Client: What is the target, and where is its site?

Consultant: It is a serine/threonine protein phosphatase from Gammaproteobacteria, and the site spans helices and loops toward its C-terminal end. The complexes and the effects on binding are all computed, not measured.

Client: The target sequence is: MGVRLRAASVRGPAHTEAGMPNQDAVLIRQGRWGWLAAVSDGMGSRPRADIGARTLCKAAFDSVRELHFDCTDRAWVETLECNWLARLGMLRIAAKDAVATCLLAWGLPDSRFRLAQLGDGLILGHPAPAHGLLSRDGGSFGNLTRGLGLSWRLEDWRFDSGQLLAPGDALVLMTDGISDDLGSTDGLVSMLARELRNRGARSARAALTRDLTDWPTAHHSDDKTVAIIYRV

The starting nanobody is: EVQLLESGGGLVQPGGSLRLSCAASGFDSIISFMSWVRQAPGKGPEWVSAILNSGYTTDYADSVKGRFTISRDNSKNTLYLQMNSLRAEDTAVYYCAKPLRSETPEFDYRGQGTLVTVSS

Folding the sequences together gives this model.
């Protein structure tokens, strides 16, 4: 009746070649209160993109620990921004220098979850009956706010909700360093849940990290980050 | 210990078809690609195709697009290459492979290969 969370984040060859840090971030947390997966991609044109992404993930955790799960979508993302700005303020970093995307999955122990997305990336879900879990950011350039640290309206965000009811039901959050290389996502979520079913956390993290490091396509130069939540 | 065993090669006339198989075991992967690579006599290795272990994300060299189809059966850990409309220049030893993890992408873990000869 529980869920497991697994994640990995690797610096892409483009940033390695340029001597730049990984500008993606991921955070997974679980407790009696429920669970959180947060994935963020720092906007590479900004001088503190790496810190923006890491701080956003930490602020996401702060926020779900302060809020009731049934809060409004607006309360959720406004609290996230407030906490993110507070952390950046402590570091003396201006938000405009630390712009980052936001992919969030927040769930309860009882199967319910909520999703929020601002900017590029991809969230996929597999239970067969709850198809409203899929969020695809295919070509949002020029018409939506691309990240936290820029002015945004609630309509710039994507929200969804659902339940992880049966073993093998799962969610996957990924930065566009992965999603841009995918042609079809058919079967991906269920395959990941199946491959992870019999692995411990350390083994799963090691294997995911190797897989992302060894990513062989022509589009593999960007940082790559994945988080998977699956019911056991 | 990764094990790869290619099969299905043979002699075929131009315009014909063959299906190659690769039995794979010993991989510790969750989300990864596998590849077909070929080496013609007297030439260096040439990448042919790759597939994500989901079975649905694929990529092909320009020389084979539209003629070759890569596929995978994860229940059997088996990689396939369906080759149609074969040409003389497709003559080569075909290998399945995993890309190297290092910053110098090379092939890691390939089998003995299977020979495909396309001739009239």
């Amino acid at each position: 009746m529980g869920v497991r969370l697994r994640a990995a984040s690797v610096r892409g060859p483009a940033h390695t070649e340029a001597g730049m840090p990984n500008q993606d971030a991921v955070l997974i947390r679980q407790g009696r209160w429920g669970w959180l997966a947060a994935v963020s991609d720092g906007m590479g044109s900004r001088p503190r993109a790496d810190i923006g992404a890491r701080t956003l993930c930490k602020a996401a955790f702060d926020s779900v620990r302060e809020l009731h799960f049934d809060c409004t979508d607006r309360a959720w993302v406004e609290t996230l921004e407030c906490n993110w700005l507070a952390r950046l303020g402590m570091l003396r970093i201006a938000a405009k220098d630390a712009v980052a995307t936001c992919l969030l999955a927040w769930g309860l122990p009882d199967s319910r979850f909520r999703l929020a997305q601002l900017g590029d990336g991809l969230i996929l879900g597999h239970p067969a009956p709850a198809h409203g879990l899929l969020s695809r950011d295919g070509g949002s350039f020029g018409n939506l706010t691309r990240g936290l640290g820029l002015s945004w309206r609630l309509e710039d965000w994507r929200f969804d909700s659902g339940q992880l009811l049966a073993p093998g039901d799962a969610l996957v959050l990924m930065t566009d360093g992965i999603s841009d290389d995918l042609g079809s996502t058919d079967g991906l979520v269920s395959m990941l849940a199946r491959e992870l079913r019999n692995r411990g956390a350390r083994s799963a993290r090691a294997a995911l990290t190797r897989d992302l490091t060894d990513w062989p396509t022509a589009h593999h130069s960007d940082d790559k980050t994945v988080a998977i939540i699956y019911r056991v | 210990e990764v094990q790869l065993l290619e099969s299905g090669g043979g002699l075929v006339q131009p315009g014909g078809s063959l299906r190659l198989s690769c039995a794979a075991s010993g991989f510790d992967s969750i989300i990864s690609f596998m590849s077909w690579v070929r080496q013609a006599p007297g030439k260096g290795p040439e990448w042919v195709s790759a597939i994500l272990n989901s079975g649905y994300t694929t990529d092909y060299a320009d020389s084979v697009k539209g003629r070759f189809t890569i596929s995978r059966d994860n229940s059997k850990n088996t990689l396939y290459l369906q080759m149609n409309s074969l040409r003389a220049e497709d003559t080569a030893v075909y290998y399945c492979a995993k890309p190297l993890r290092s910053e110098t992408p090379e092939f890691d873990y390939r089998g003995q290969g299977t020979l495909v000869t396309v001739s009239s």

Numbering is sequential along each chain, with no antibody scheme. What does the binder mutation phenylalanine 33 to tyrosine do?

Consultant: It is a predicted loss, so the start remains the current lead. It adds a hydroxyl to a CDR1 ring, but neither design docks reliably, so contacts cannot explain the result.

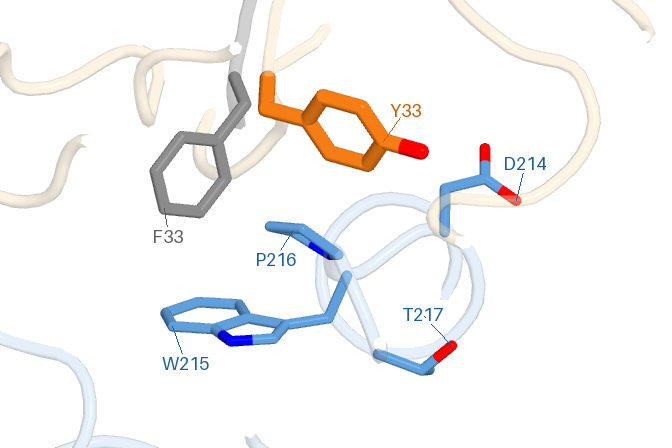
Phenylalanine 33 to tyrosine, with the old side chain in gray, the new in orange and target Asp214 to Thr217 in blue. Each close-up shows one of several predicted models, with close polar atoms joined by dashes; the description keeps to bonds found in a majority of the models.

Client: What about isoleucine 30 to arginine with serine 54 to leucine?

Consultant: The pair underperforms in silico. CDR1 gains a charge and CDR2 a hydrophobic group, but with the placement still uncertain, neither can be blamed individually.

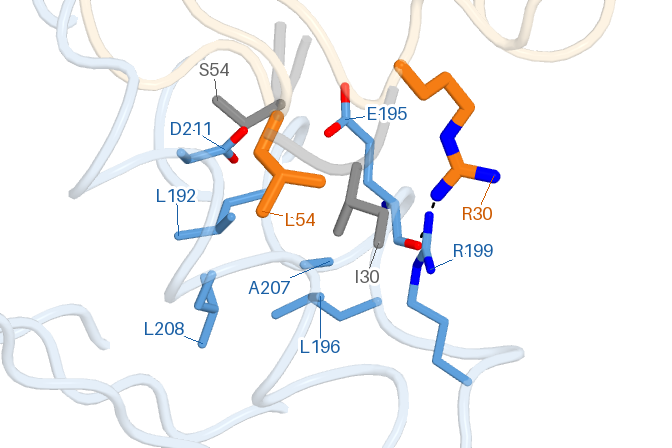
Isoleucine 30 to arginine and serine 54 to leucine, with target Glu195, Arg199 and Leu208, the old binder overlaid on the new pose.

Client: And threonine 58 to alanine with serine 102 to isoleucine?

Consultant: That step brings a large predicted gain and becomes the current lead. The binder now has a well-defined placement. In CDR3, Ile102 rests against target Pro216 and Thr217 and forms a backbone-to-backbone hydrogen bond with Pro216. A branched hydrocarbon plausibly covers that proline better than serine does. Ala58 in CDR2 makes no consistent contact, but may contribute indirectly.

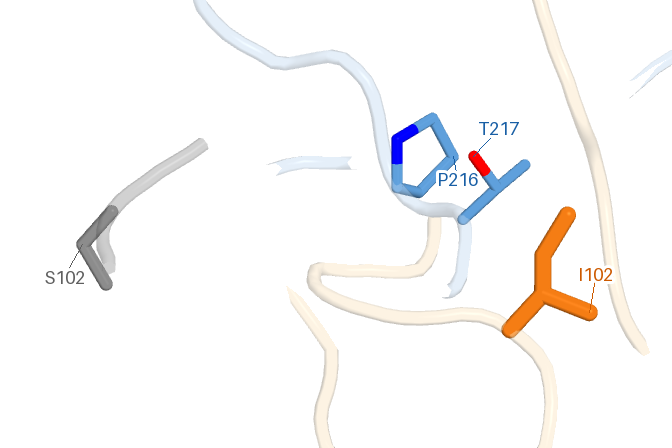
Serine 102 to isoleucine beside target Pro216 and Thr217, the old binder overlaid on the new pose.

Client: From there, isoleucine 31 to phenylalanine with proline 99 to valine?

Consultant: Predicted binding is much weaker, and the placement becomes uncertain. In the current lead, Ile31 of CDR1 nestles among target Leu192, Leu208, Asp211 and Trp215, its backbone hydrogen bonding to Asp211, while Pro99 of CDR3 meets target Pro216. Phenylalanine may be too bulky, or losing proline may loosen CDR3.

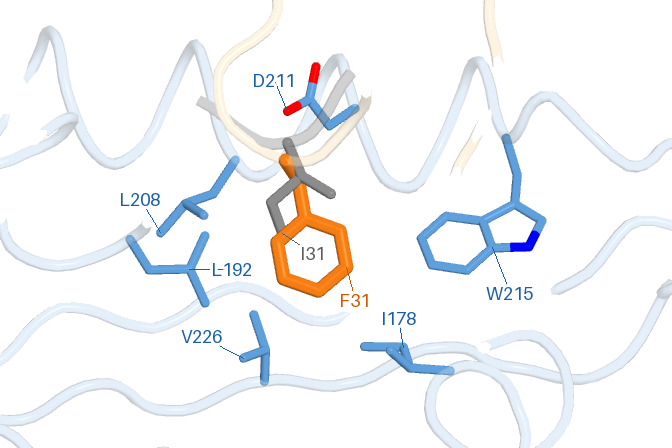
Isoleucine 31 to phenylalanine among target Leu192, Leu208, Asp211 and Trp215.

Client: How does serine 29 to phenylalanine fare?

Consultant: It is predicted to be strongly deleterious, leaving no reliable docking. Ser29 in CDR1 hydrogen bonds to target Asp211 and, through its backbone, to Arg199. Phenylalanine has no hydroxyl to offer the carboxylate and probably crowds this polar spot.

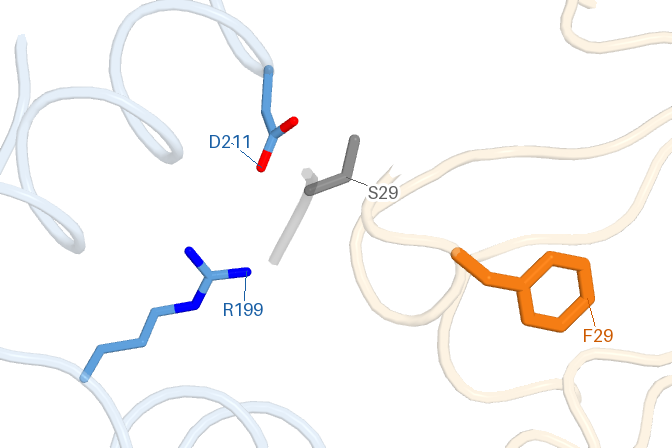
Serine 29 to phenylalanine near target Arg199 and Asp211, the variant overlaid on the earlier pose.

Client: Suppose serine 29 to phenylalanine comes with isoleucine 31 to valine?

Consultant: Again there is a large predicted loss and no dependable placement. Valine would offer less surface to target Leu192, Leu208 and Trp215, but Phe29 alone is so costly that valine's own effect is unknown.

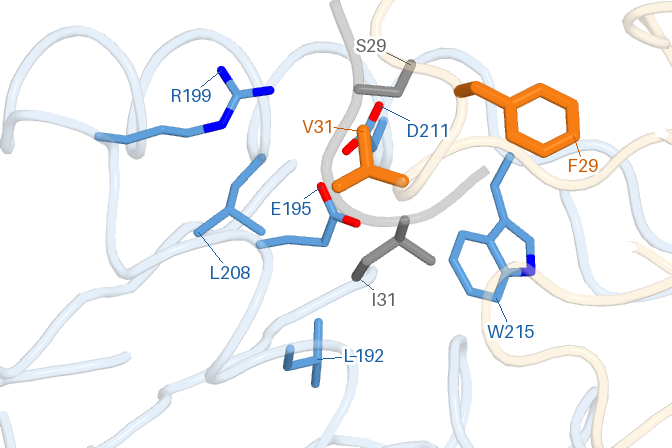
Isoleucine 31 to valine and serine 29 to phenylalanine, with target Leu192, Arg199, Asp211 and Trp215, overlaid on the earlier pose.

Client: What of aspartate 28 to glutamate?

Consultant: It underperforms badly in silico, with no trustworthy pose. Asp28 in CDR1 forms salt bridges with target Arg199 and Arg210, and its backbone hydrogen bonds to Arg210. Glutamate keeps the charge but adds a methylene, which suggests that the carboxylate's exact reach matters.

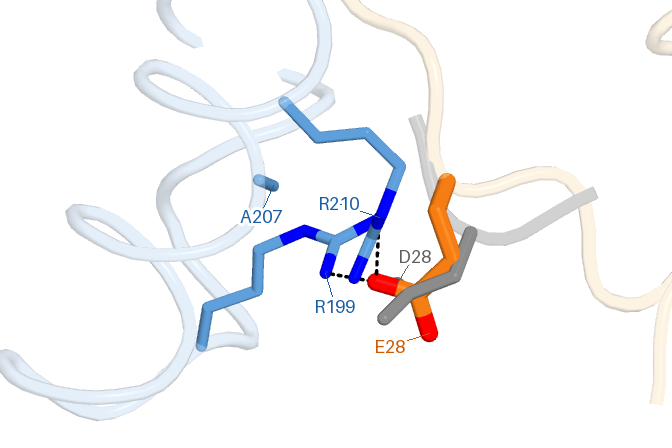
Aspartate 28 to glutamate with target Arg199, Ala207 and Arg210.

Client: And phenylalanine 33 to isoleucine with threonine 57 to asparagine?

Consultant: Predicted binding is far weaker, and the docking is unresolved. Binder Phe33 lies across target Trp215, Pro216 and Thr217, while Thr57 in CDR2 touches target Leu182 and hydrogen bonds to the Ser184 backbone. Losing the flat ring or threonine's methyl could each spoil the packing.

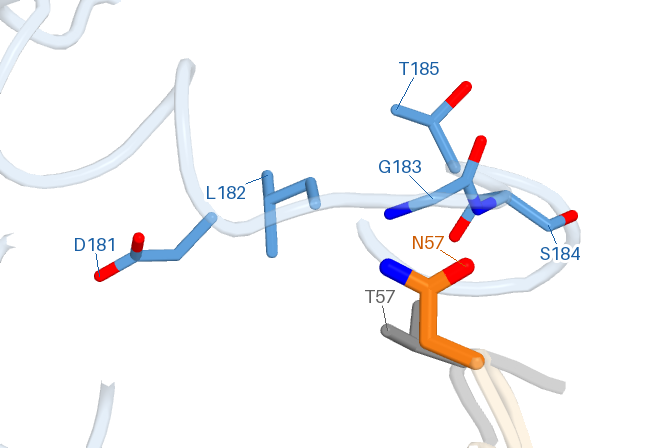
Threonine 57 to asparagine beside target Asp181 to Thr185, the variant overlaid on the earlier pose.

Client: How about serine 54 to lysine with leucine 100 to glutamine?

Consultant: This step is a large predicted loss. Binder Ser54 sits against target Met191, whereas Lys54 finds no lasting partner. In CDR3, Gln100 only grazes the target, as leucine does. New contacts link binder Tyr56 to target Leu188 and binder Lys98, by a salt bridge, to target Asp214. However, binder Ser29, Ile30 and Thr57 lose target Arg199, Ala204 and Leu182 respectively, suggesting an unfavorable shift in seating.

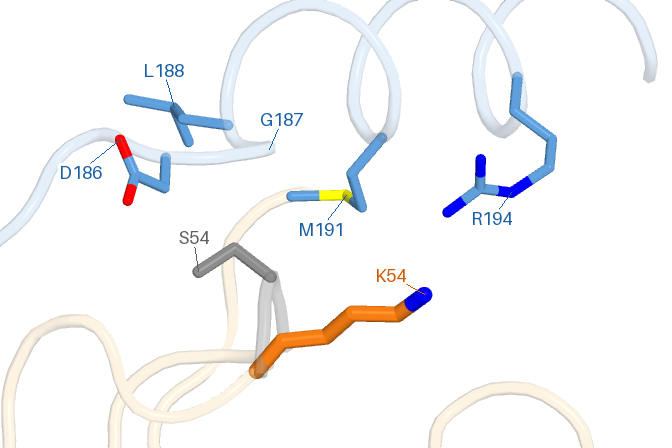
Serine 54 to lysine with target Leu188, Met191 and Arg194.

Client: What happens with tyrosine 56 to alanine and isoleucine 102 to serine?

Consultant: The combination is predicted to be highly deleterious. Tyr56 in CDR2 covers target Asp186 and Gly187, while alanine merely brushes Ser184. Binder Ser102 gives up the hold on target Pro216 and Thr217, and Thr57 loses its hydrogen bond. New packing of binder Ser54 on target Leu188 and binder Arg101 on target Asp214 apparently cannot offset shrinking both side chains.

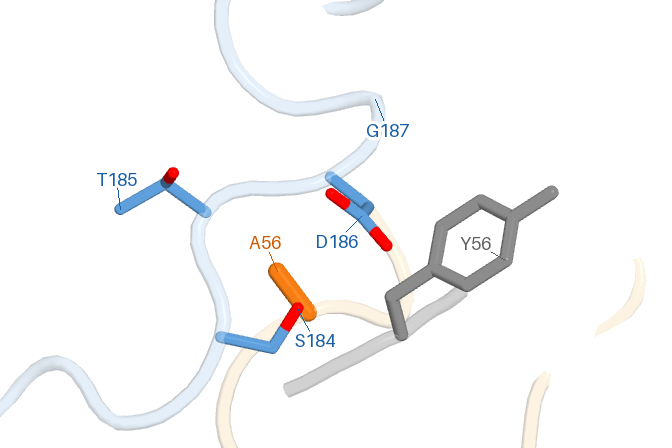
Tyrosine 56 to alanine beside target Ser184 to Gly187.

Client: And asparagine 53 to leucine with threonine 57 to asparagine?

Consultant: Predicted binding is weaker, so the current lead stays. Asn53 in CDR2 leans on target Met191, a contact leucine does not keep. Binder Asn57 hydrogen bonds to the target backbone at Gly183 instead of Ser184 and loses Leu182. CDR1 also sheds contacts with target Arg199, Ala204 and Leu208, so the disturbance seems to spread.

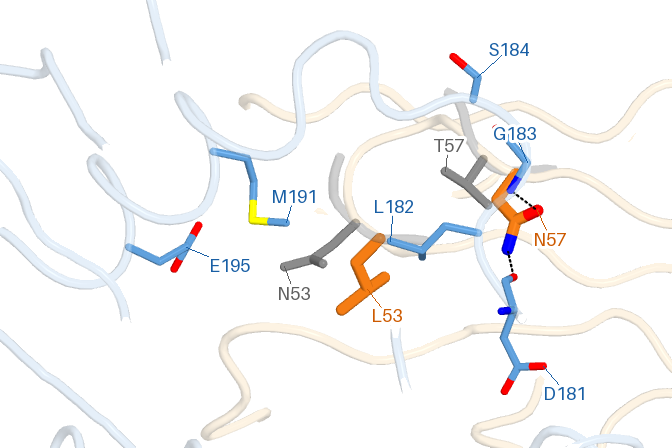
Threonine 57 to asparagine and asparagine 53 to leucine, with target Leu182, Gly183, Ser184 and Met191.

Client: What about aspartate 28 to serine with phenylalanine 33 to leucine?

Consultant: That variant underperforms by a wide margin in silico and has no reliable placement. Serine cannot form salt bridges with target Arg199 and Arg210, and leucine offers no aromatic face to Trp215 and Pro216. Either could be responsible.

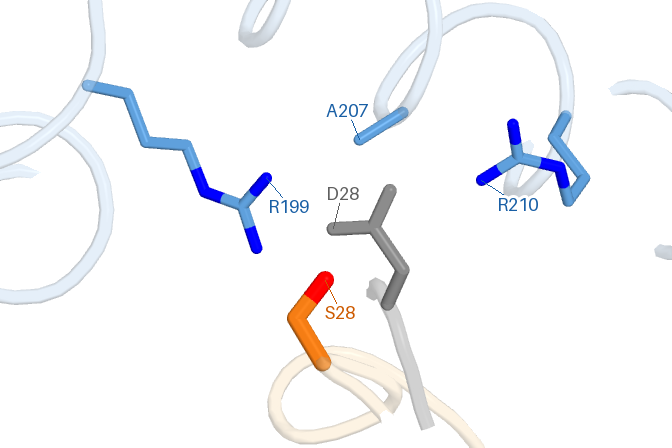
Aspartate 28 to serine near target Arg199 and Arg210, the variant overlaid on the earlier pose.

Client: How does serine 54 to aspartate fare?

Consultant: It is predicted to be beneficial and joins the current lead. Position 54 trades target Met191 for Leu188. Binder Tyr56 gains target Ser184, Thr57 moves its hydrogen bond to the target's Gly183 backbone, and binder Pro99 loses target Pro216. CDR2 may sit better, but Asp54 makes no salt bridge, and the contacts do not clearly explain the gain.

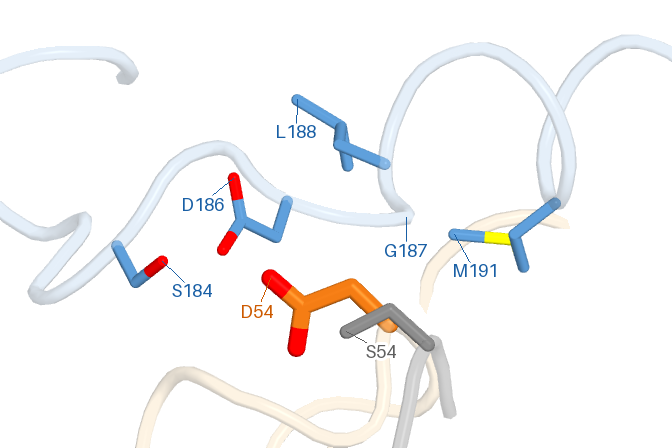
Serine 54 to aspartate with target Gly187, Leu188 and Met191.

Client: And leucine 100 to lysine with proline 105 to glycine?

Consultant: The pair outperforms the current lead in silico and is carried forward. Lys100, like leucine, only skims the target around Pro216, and neither residue at 105 makes consistent contact. Binder Pro99 regains target Pro216. Lysine may suit an exposed position, or glycine may let CDR3 relax, but the effects cannot be separated.

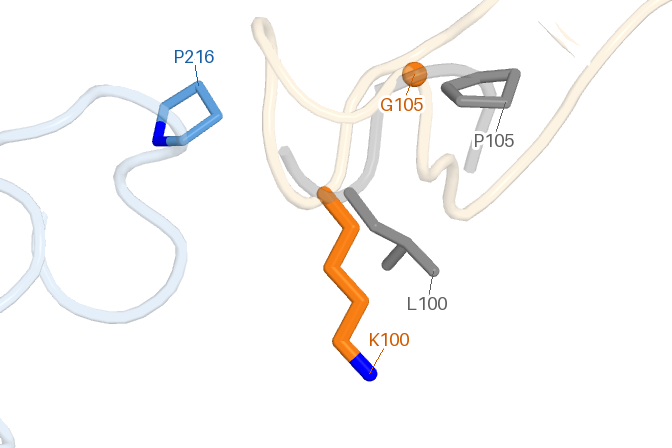
Leucine 100 to lysine and proline 105 to glycine, with target Pro216.

Client: Which design ranks best overall?

Consultant: The one from that step: EVQLLESGGGLVQPGGSLRLSCAASGFDSIISFMSWVRQAPGKGPEWVSAILNDGYTADYADSVKGRFTISRDNSKNTLYLQMNSLRAEDTAVYYCAKPKRIETGEFDYRGQGTLVTVSS

It carries serine 54 to aspartate, threonine 58 to alanine, leucine 100 to lysine, serine 102 to isoleucine and proline 105 to glycine. Its predicted binding is much stronger than the start's, and its interface is modelled with confidence.

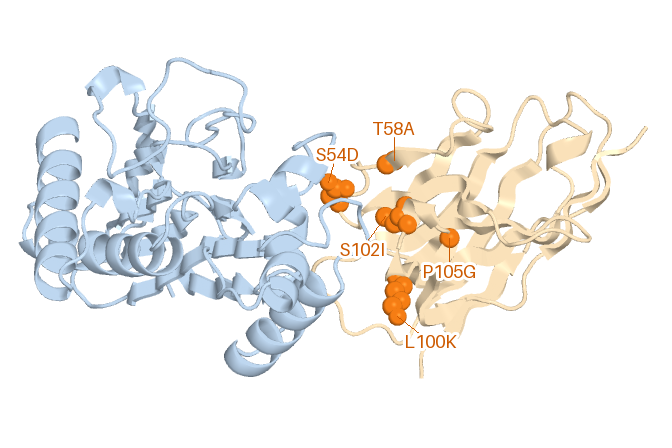
The whole complex, with the target pale blue, the binder pale orange and the mutated side chains as orange spheres.

Client: So what does this target want from a binder?

Consultant: The predictions favor a closely fitted CDR1: a short acid at 28 for target Arg199 and Arg210, a small hydroxyl at 29 for Asp211, isoleucines at 30 and 31 against the helices' leucines, and phenylalanine at 33 over target Trp215 to Thr217.

In CDR2 they favor Asn53 against target Met191, with Asp54, aromatic Tyr56 and Thr57 along the target's Leu182 to Leu188 stretch. In CDR3, Pro99 and hydrophobic Ile102 meet target Pro216, while Arg101 hydrogen bonds to target His220 and the Trp215 backbone.

Single mutations argue against bulk at 29, a longer acid at 28 and, in the uncertainly docked start, tyrosine at 33. Paired mutations caution, less firmly, against enlarging 31, removing the rings at 33 or 56, or placing lysine or leucine at 54 or asparagine at 57.